# Antibody Fv variants against an ESAT-6-like protein

Target, an ESAT-6-like protein from Bacillota: MSQLKISAADLQQYAAQLKNMEQEMNAIFLSIEAKMHDVQSFWTSPASSRLMEEFSRLHPVFDTYVQTIENHANYLSQTALAYEENETIMENAFHA

Starting Fv, with heavy (HC) and light (LC) chains each numbered sequentially: VH: QVQLQESGPGLVKPSQTLSLTCSFSGFSLSSIGSVVGWIRQPSGKGLEWLAYIITDDVKTYNPSLKSRLTISKDTSKNQVSLKITSVTAADTAVYFCARIIRRSLAYWGQGTLVTVSS VL: DIQMTQSTSSLSASVGDRVTITCRASQRIDNNLAWYQQKPGKAVKLLIYYASKLQSGVPSRFSGSGSGTDYTLTISSLQQEDFATYFCQQNYSFTMTFGQGTKLEIK

In silico complex, binder last:
């Protein structure tokens, strides 16, 4: 039984790392949008408006990536809680 | 649990600078990617976004107010601040801070009322 | 800027009713729309993002629909805690704008 390769604490650490990456992706996407918006302060034309319109078609893609990372982080966190509960049940049964 | 709370002066005189602070728990501004913005609601029903801060170098302001707004963050205190210069009665509002996820205001504070009056 | 119009400012309903709140954008926003709930003395809650996706922790009786310029928030069976003011918001452009709000009152 290879329980020693991963623990509930390891799973929680990985969940926290994914949450940090979710926050980083969220900020990167918002930073790209801010930079694209700044282009319009220097370049006001039908061409710059079309560029922004085409860029906005990426919004659902960005939102999906952020949500996918959040879902995986939540899965790892729930799995870690299940491992902690199982360890507690085994310890209590041992001391019965 | 993500929680935000606004703090402000309550009353400000015209032509002065309004300073607001947003304090957080449940996430850290020291982590890259914590994005916070400010929204206000004047008496009545309209909401107006004011600014976001992503990093010290990446900030965005409502263009109609940009010349009067400054947003900043203090990661050691886990706080975001907003200043509005040269206030008038039109700046009387409830002010909210919020965390921005997926371009939506996912978590809001309860708001703080600021009145601009002589 | 993109104007968001909620044509109904106040709506009366009873517990158990199906309620629909509408929001119209001044241009096409391609589902880049969120719905919020505001109650006095409480933090504003995000209900729906990307026009139809339910925020985590929001009851399934809330749903969003629409496309192009016309969007709706639906509460399938109104509960006592749902009496509040509801705002739509576009995030198609970087300059976010909000509807004026629809206050949902008990009949």
């Amino acid at each position: 039984m290879s329980q020693l390769k991963i623990s509930a604490a390891d799973l929680q650490q990985y969940a926290a790392q994914l949450k940090n990456m979710e926050q980083e992706m969220n900020a990167i996407f918002l930073s790209i949008e801010a930079k694209m918006h700044d282009v319009q302060s220097f370049w006001t034309s039908p061409a710059s408006s079309r560029l922004m319109e085409e860029f906005s078609r990426l919004h659902p893609v960005f939102d999906t990536y952020v949500q996918t990372i959040e879902n995986h982080a939540n899965y790892l966190s729930q799995t870690a809680l299940a491992y902690e509960e199982n360890e507690t049940i085994m310890e209590n049964a041992f001391h019965a | 649990q993500v929680q935000l709370q606004e703090s402000g002066p309550g009353l400000v005189k015209p032509s002065q600078t309004l300073s607001l602070t947003c304090s957080f728990s449940g996430f850290s501004l020291s982590s890259i990617g914590s994005v916070v913005g400010w929204i206000r609601q004047p008496s009545g029903k309209g909401l107006e976004w004011l600014a976001y801060i992503i990093t010290d170098d990446v900030k965005t302001y409502n263009p109609s107010l940009k010349s009067r707004l400054t947003i900043s963050k203090d990661t050691s205190k886990n706080q975001v601040s907003l200043k509005i210069t040269s206030v008038t009665a039109a700046d009387t509002a409830v002010y909210f801070c919020a965390r921005i996820i997926r371009r939506s205001l996912a978590y809001w504070g309860q708001g703080t009322l600021v009145t601009v009056s002589s | 800027d993109i104007q968001m119009t909620q044509s109904t400012s106040s709506l009366s309903a009873s517990v158990g009713d199906r309620v629909t709140i509408t929001c119209r954008a001044s241009q096409r926003i391609d589902n880049n729309l969120a719905w919020y709930q505001q109650k006095p003395g409480k933090a504003v809650k995000l209900l729906i993002y990307y026009a139809s996706k339910l925020q985590s922790g929001v009851p399934s009786r809330f749903s969003g629909s629409g496309s192009g310029t016309d969007y709706t928030l639906t509460i399938s069976s109104l509960q006592q805690e749902d009496f509040a003011t509801y705002f739509c918001q576009q995030n198609y452009s970087f300059t976010m704008t909000f509807g004026q709000g629809t206050k949902l009152e008990i009949k």

The structures here are computed, so every effect on binding is a prediction rather than a measurement.

## Mutant 1

Tyrosine goes in place of HC Arg103, which salt-bridges target Glu33 and Asp63, and glutamine in place of LC Arg28, which pairs with target Glu53. The mutant underperforms in silico, so the starting design remains the parent. No reliable pose emerges, plausibly because both substitutions remove positive charge facing acidic residues.

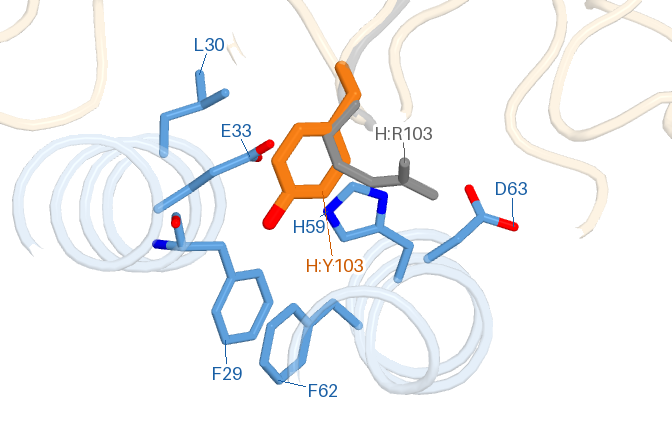
Tyrosine (orange) in place of HC Arg103 (gray), with target Glu33, His59 and Asp63 (blue). Throughout, dashed lines are the polar contacts of just the one model drawn; only those that persist from model to model count as bonds in the text.

## Mutant 2

This mutant has asparagine in place of HC Arg102, which contacts target Asn26, Asp63, Val66, Gln67 and Glu70, and arginine in place of LC Lys53, which grazes target Thr64. It is predicted to bind better and becomes the parent. In a shifted pose, HC Asn102 hydrogen-bonds to target Asn26, while LC Arg53 salt-bridges target Glu70 and hydrogen-bonds to Gln67 and Asn71. The substitutions may cooperate, with one arginine vacating Glu70 for the other.

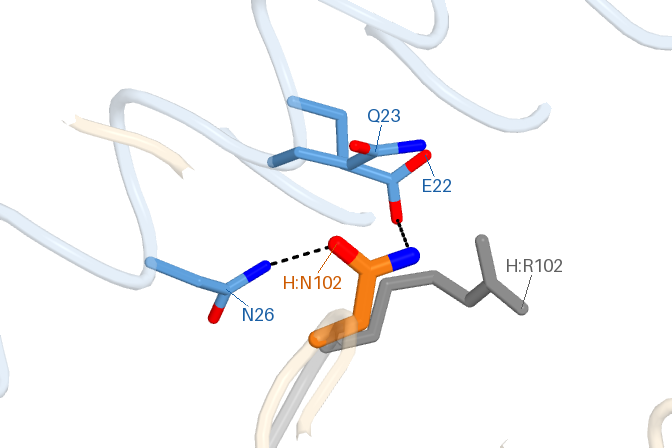
Asparagine in place of HC Arg102 near target Glu22 and Asn26, with the old binder overlaid on the new pose.

## Mutant 3

Tyrosine in place of HC Asn102 accompanies asparagine in place of LC Arg53, changing the partners of target Asn26 and Glu70. Predicted binding is far worse. The pose moves, HC Tyr102 only rests against target Glu22, and LC Asn53 keeps just the bond to target Gln67. Losing hydrogen bonds and a salt bridge together probably explains the drop.

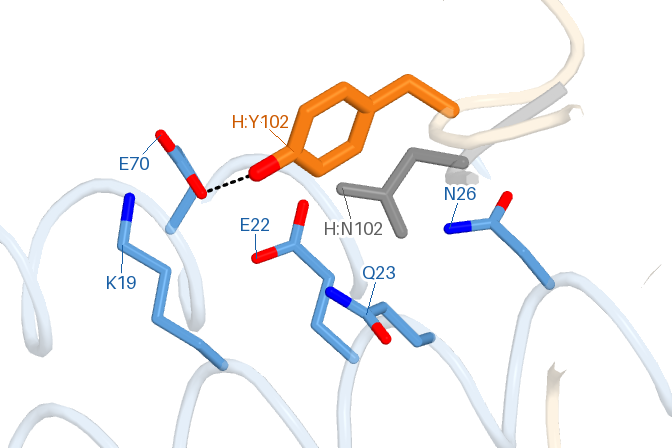
Tyrosine in place of HC Asn102, with target Glu22, Gln23 and Asn26.

## Mutant 4

Tyrosine goes in place of both HC Val35, which skims target Ala27 and Leu30, and LC Arg53, which bonds to target Gln67, Glu70 and Asn71. The mutant underperforms heavily in silico. Its placement is uncertain, but a neutral ring cannot replace the salt bridge, and HC position 35 may lack room.

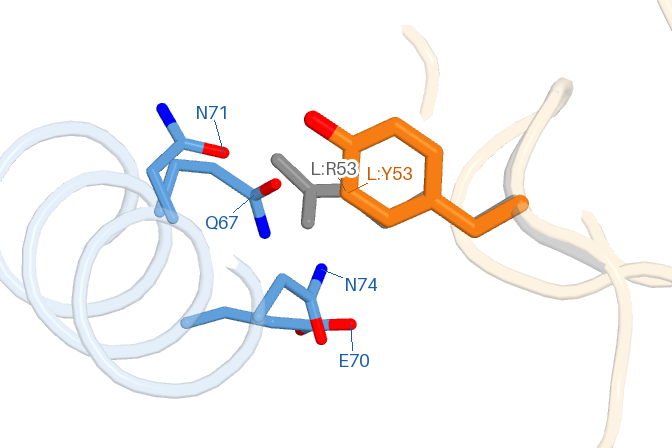
Tyrosine in place of LC Arg53, overlaid on the parent's pose beside target Gln67, Glu70 and Asn71.

## Mutant 5

The substitutions are glutamine in place of HC Arg99, which brushes target Gln23, and aspartate in place of HC Asn102, which contacts target Glu22 and Asn26. The pair is predicted to bind worse. HC Asp102 keeps those contacts but brings negative charge near target Glu22 and Glu70, suggesting repulsion. HC Gln99 makes no lasting contact.

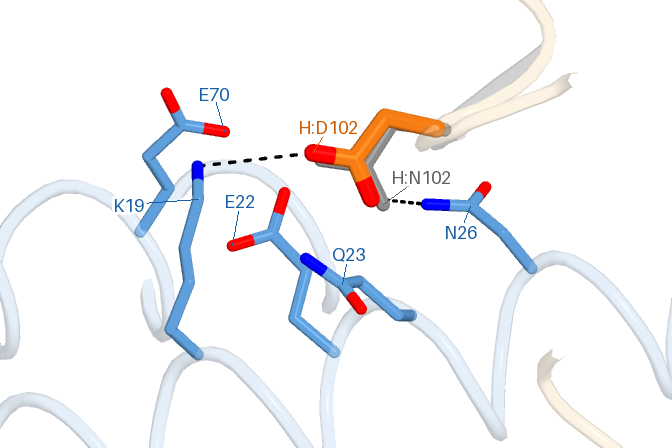
Aspartate in place of HC Asn102, with target Glu22, Asn26 and Glu70.

## Mutant 6

Tryptophan stands in place of HC Val35, a loose neighbor of target Ala27 and Leu30, and leucine in place of LC Arg53, the partner of target Glu70. Modeled binding is far worse, with no dependable pose. Leucine cannot make arginine's polar bonds, and the bulky indole may crowd the interface.

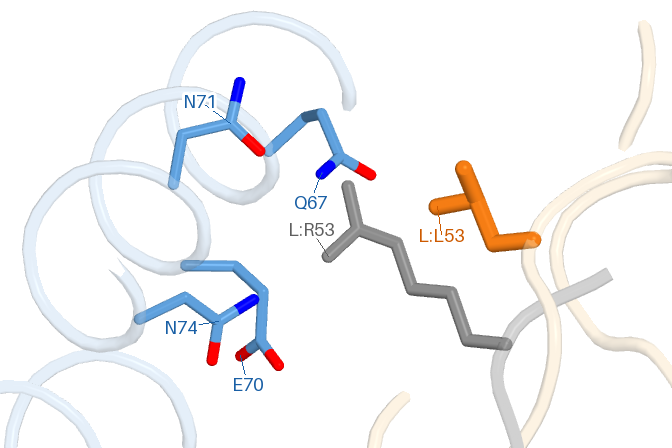
Leucine in place of LC Arg53, with target Gln67, Glu70 and Asn71.

## Mutant 7

Glutamate in place of HC Asp57 and isoleucine in place of HC Thr60 alter residues that scarcely reach target Lys35 and Ala34, respectively. The mutant underperforms in silico. Neither side chain gains a contact, and LC Tyr50 and LC Arg53 lose their hold on target Gln67. The local contacts do not explain this distant effect.

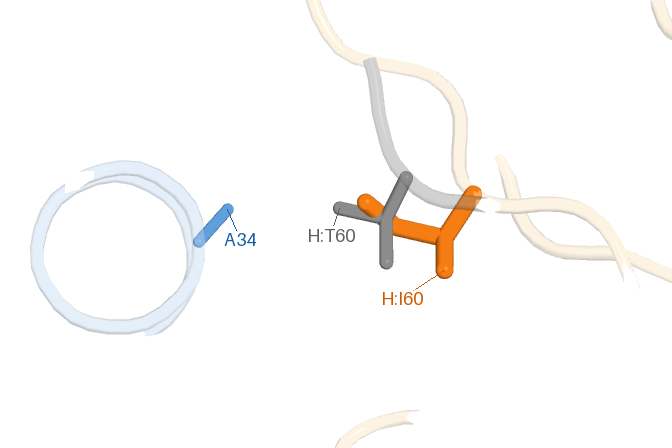
Isoleucine in place of HC Thr60, with target Ala34.

## Mutant 8

Leucine goes in place of HC Arg103, which in this parent contacts target Asn26 and Leu30 and salt-bridges Asp63. Glutamine goes in place of LC Tyr50, which lies against target Gln67. The mutant is predicted to bind far worse and has no settled pose. The missing charge, the missing ring or both could be responsible.

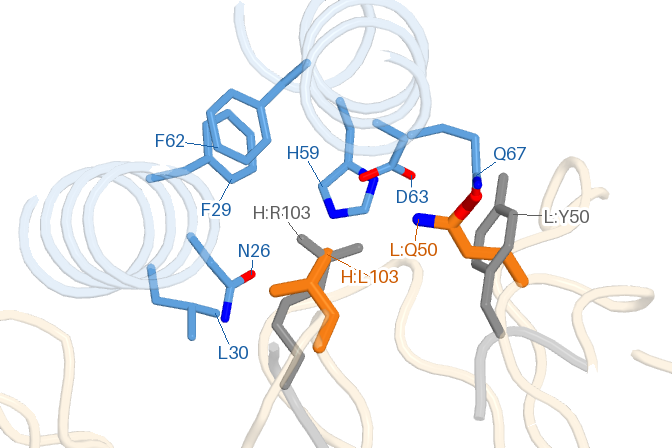
Leucine in place of HC Arg103 and glutamine in place of LC Tyr50, with target Asn26, Asp63 and Gln67.

## Mutant 9

This mutant carries valine in place of HC Thr60, at the edge of target Ala34, and tyrosine in place of LC Asn32, which hydrogen-bonds to target Asp63. It roughly matches the parent in silico and is not kept. LC Tyr32 preserves the bond and adds packing against target His59 and Asp63, perhaps offset by LC Tyr49 losing its packing against target Glu70. HC Val60 stays peripheral.

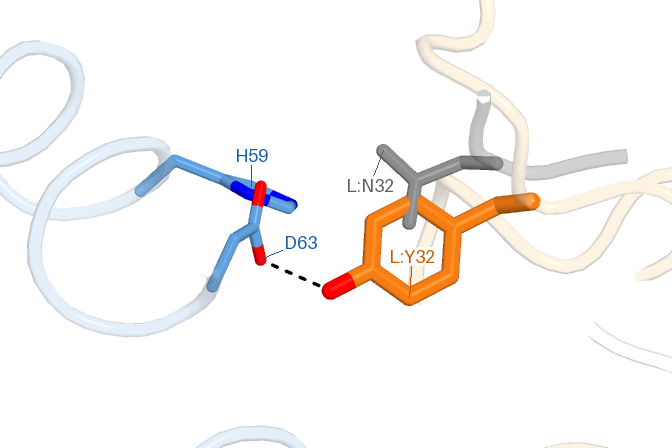
Tyrosine in place of LC Asn32, with target His59 and Asp63.

## Mutant 10

Tyrosine goes in place of HC Thr60, which grazes target Ala34, and leucine in place of LC Phe94, which leans on target Glu33 and His37. Predicted binding worsens. Both new residues meet target Ala34, but the pose shifts and HC Asn102 loses its hydrogen bond to target Asn26. The rearrangement may cost more than the new packing returns.

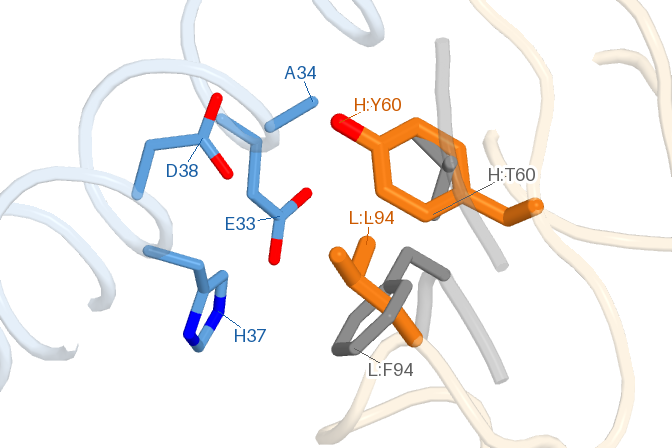
Leucine in place of LC Phe94 and tyrosine in place of HC Thr60, with target Glu33, Ala34 and His37.

## Mutant 11

Glutamine in place of HC Val58 and tyrosine in place of HC Asn102 change the residues touching target Ser31 and Asn26, respectively. In silico, the mutant underperforms by a wide margin. No pose is trustworthy, though tyrosine may be too large to reproduce asparagine's hydrogen bond, as mutant 3 also suggests.

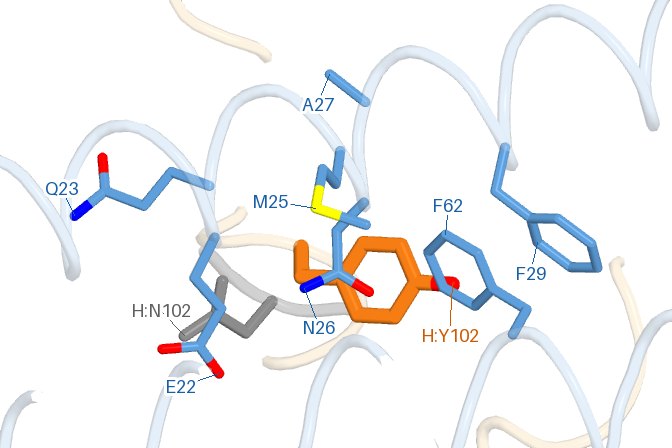
Tyrosine in place of HC Asn102, overlaid on the parent's pose beside target Glu22, Asn26 and Phe29.

## Mutant 12

Isoleucine goes in place of HC Gly33, which skims target Gln23, Glu24 and Ala27, and arginine in place of HC Asn102, which contacts target Glu22 and Asn26. The mutant is predicted to bind worse. HC Ile33 meets target Gln23 and HC Arg102 regains its original contacts, but the pose moves. HC Tyr52 loses target Leu30 and LC Asn32 loses its bond to target Asp63, which may outweigh the gains.

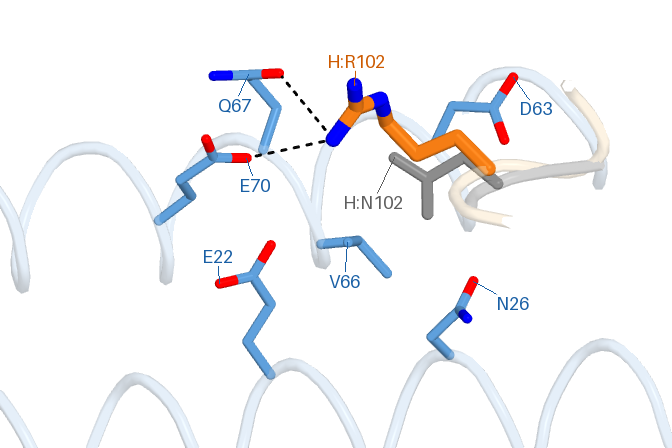
Arginine in place of HC Asn102 near target Asn26, Gln67 and Glu70, with the old binder overlaid on the new pose.

## Mutant 13

Here valine is in place of HC Asn102, which hydrogen-bonds to target Asn26, and isoleucine in place of LC Phe94, which touches target Glu33 and His37. Computed binding is far worse. HC Val102 bonds to target Asn26 through its backbone and lies against Asp63 and Val66, while LC Ile94 meets target Ala34 and His37. The pose shifts with losses like those of mutant 12, suggesting a less favorable arrangement.

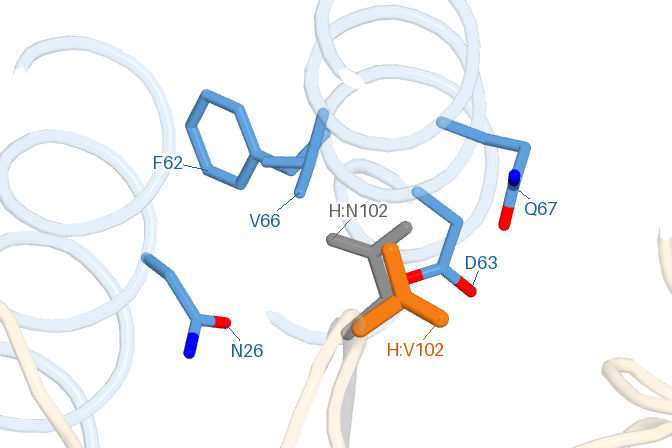
Valine in place of HC Asn102 near target Asn26, Asp63 and Val66, with the old binder overlaid on the new pose.

## Mutant 14

Histidine goes in place of LC Asn32, which bonds to target Asp63, and leucine in place of LC Phe94, which rests on target Glu33 and His37. The mutant outperforms in silico and becomes the parent. LC His32 hydrogen-bonds to both target His59 and Asp63, although LC Tyr92 loses its backbone bond to that histidine. LC Leu94 adds target Ala34 to the earlier contacts. This leucine also appears in mutant 10, so the outcome probably depends on the accompanying substitution.

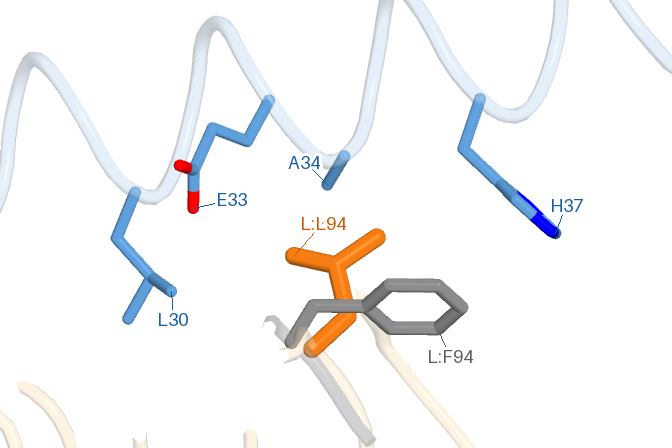
Leucine in place of LC Phe94, with target Glu33, Ala34 and His37.

## Mutant 15

The substitutions are asparagine in place of LC Asp30, which brushes target Asp63, and valine in place of LC Tyr92, which sits against target His59. Predicted binding is essentially unchanged, and the parent stays. Both new residues make only faint contact, suggesting that the ring's packing is dispensable or that removing a negative charge compensates.

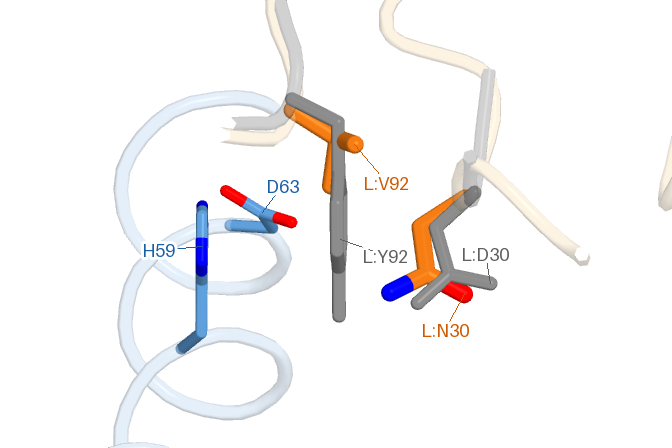
Valine in place of LC Tyr92 and asparagine in place of LC Asp30, with target His59 and Asp63.

## Mutant 16

Tyrosine goes in place of HC Ile54, which covers target Leu30 and Ser31, and serine in place of LC Asp30, at the fringe of target Asp63. The mutant underperforms in silico. HC Tyr54 additionally reaches target Ala34 and LC Ser30 remains marginal, but HC Asn102 loses packing against target Glu22 and Asn26. The larger ring may disturb how the neighboring loop sits.

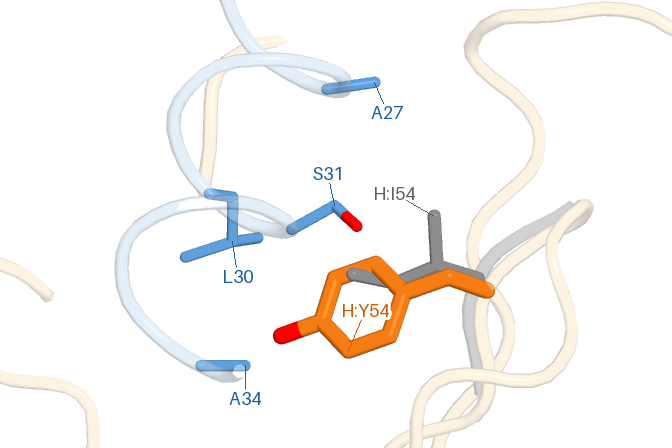
Tyrosine in place of HC Ile54, with target Leu30, Ser31 and Ala34.

## Mutant 17

Phenylalanine goes in place of HC Thr55, which has no persistent target contact, and proline in place of LC Asp30, which grazes target Asp63. The mutant is predicted to bind better, and both substitutions are kept. HC Phe55 settles against target Ala27 and Ile28, LC Pro30 makes no stable contact, and LC His32 loses its packing against target Asp63. New hydrophobic burial may help, as may removing an acid near an acid.

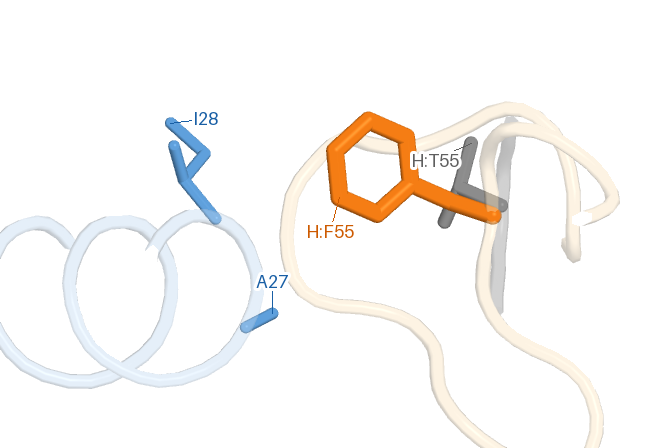
Phenylalanine in place of HC Thr55, with target Ala27 and Ile28.

## Final design

Mutant 17 is the best overall and is predicted to bind far better than the start. It carries HC Phe55 and Asn102, with LC Pro30, His32, Arg53 and Leu94.

Final sequence: VH: QVQLQESGPGLVKPSQTLSLTCSFSGFSLSSIGSVVGWIRQPSGKGLEWLAYIIFDDVKTYNPSLKSRLTISKDTSKNQVSLKITSVTAADTAVYFCARIINRSLAYWGQGTLVTVSS VL: DIQMTQSTSSLSASVGDRVTITCRASQRIPNHLAWYQQKPGKAVKLLIYYASRLQSGVPSRFSGSGSGTDYTLTISSLQQEDFATYFCQQNYSLTMTFGQGTKLEIK

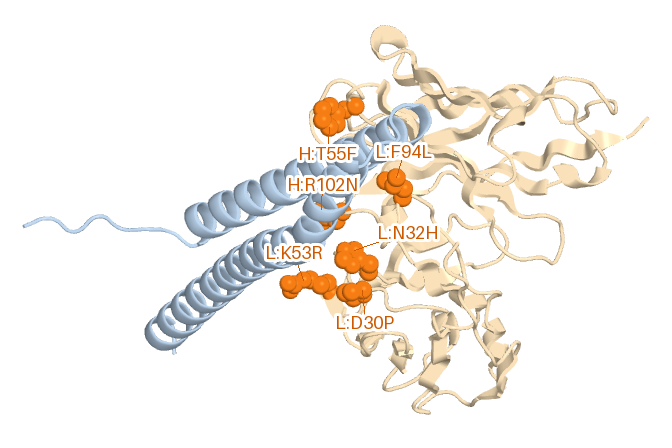
The final complex, with the target pale blue, the binder pale orange and side chains that differ from the start as orange spheres.

## What the predictions favor

Because the substitutions come in pairs, preferences at single positions are inferences. The predictions favor arginines facing the target's acids: LC Arg53 at Glu70, where it also bonds to Gln67 and Asn71, and HC Arg103 at Glu33 or Asp63. Compact hydrogen-bonding residues suit two other sites, with HC Asn102 at target Asn26 and LC His32 at target Asp63.

Hydrophobic side chains are favored along the target helix from Ala27 to His37. HC Phe55 covers target Ala27 and Ile28, HC Tyr52 and Ile54 meet target Leu30, and LC Leu94 spans target Glu33, Ala34 and His37. LC positions 30 and 92 appear more tolerant.

The predictions argue against neutralizing either arginine, placing a charged, aromatic or branched hydrophobic residue at HC position 102, or introducing large rings at HC positions 35 and 54. Extra local contact seems of little value when it disrupts the polar contacts elsewhere.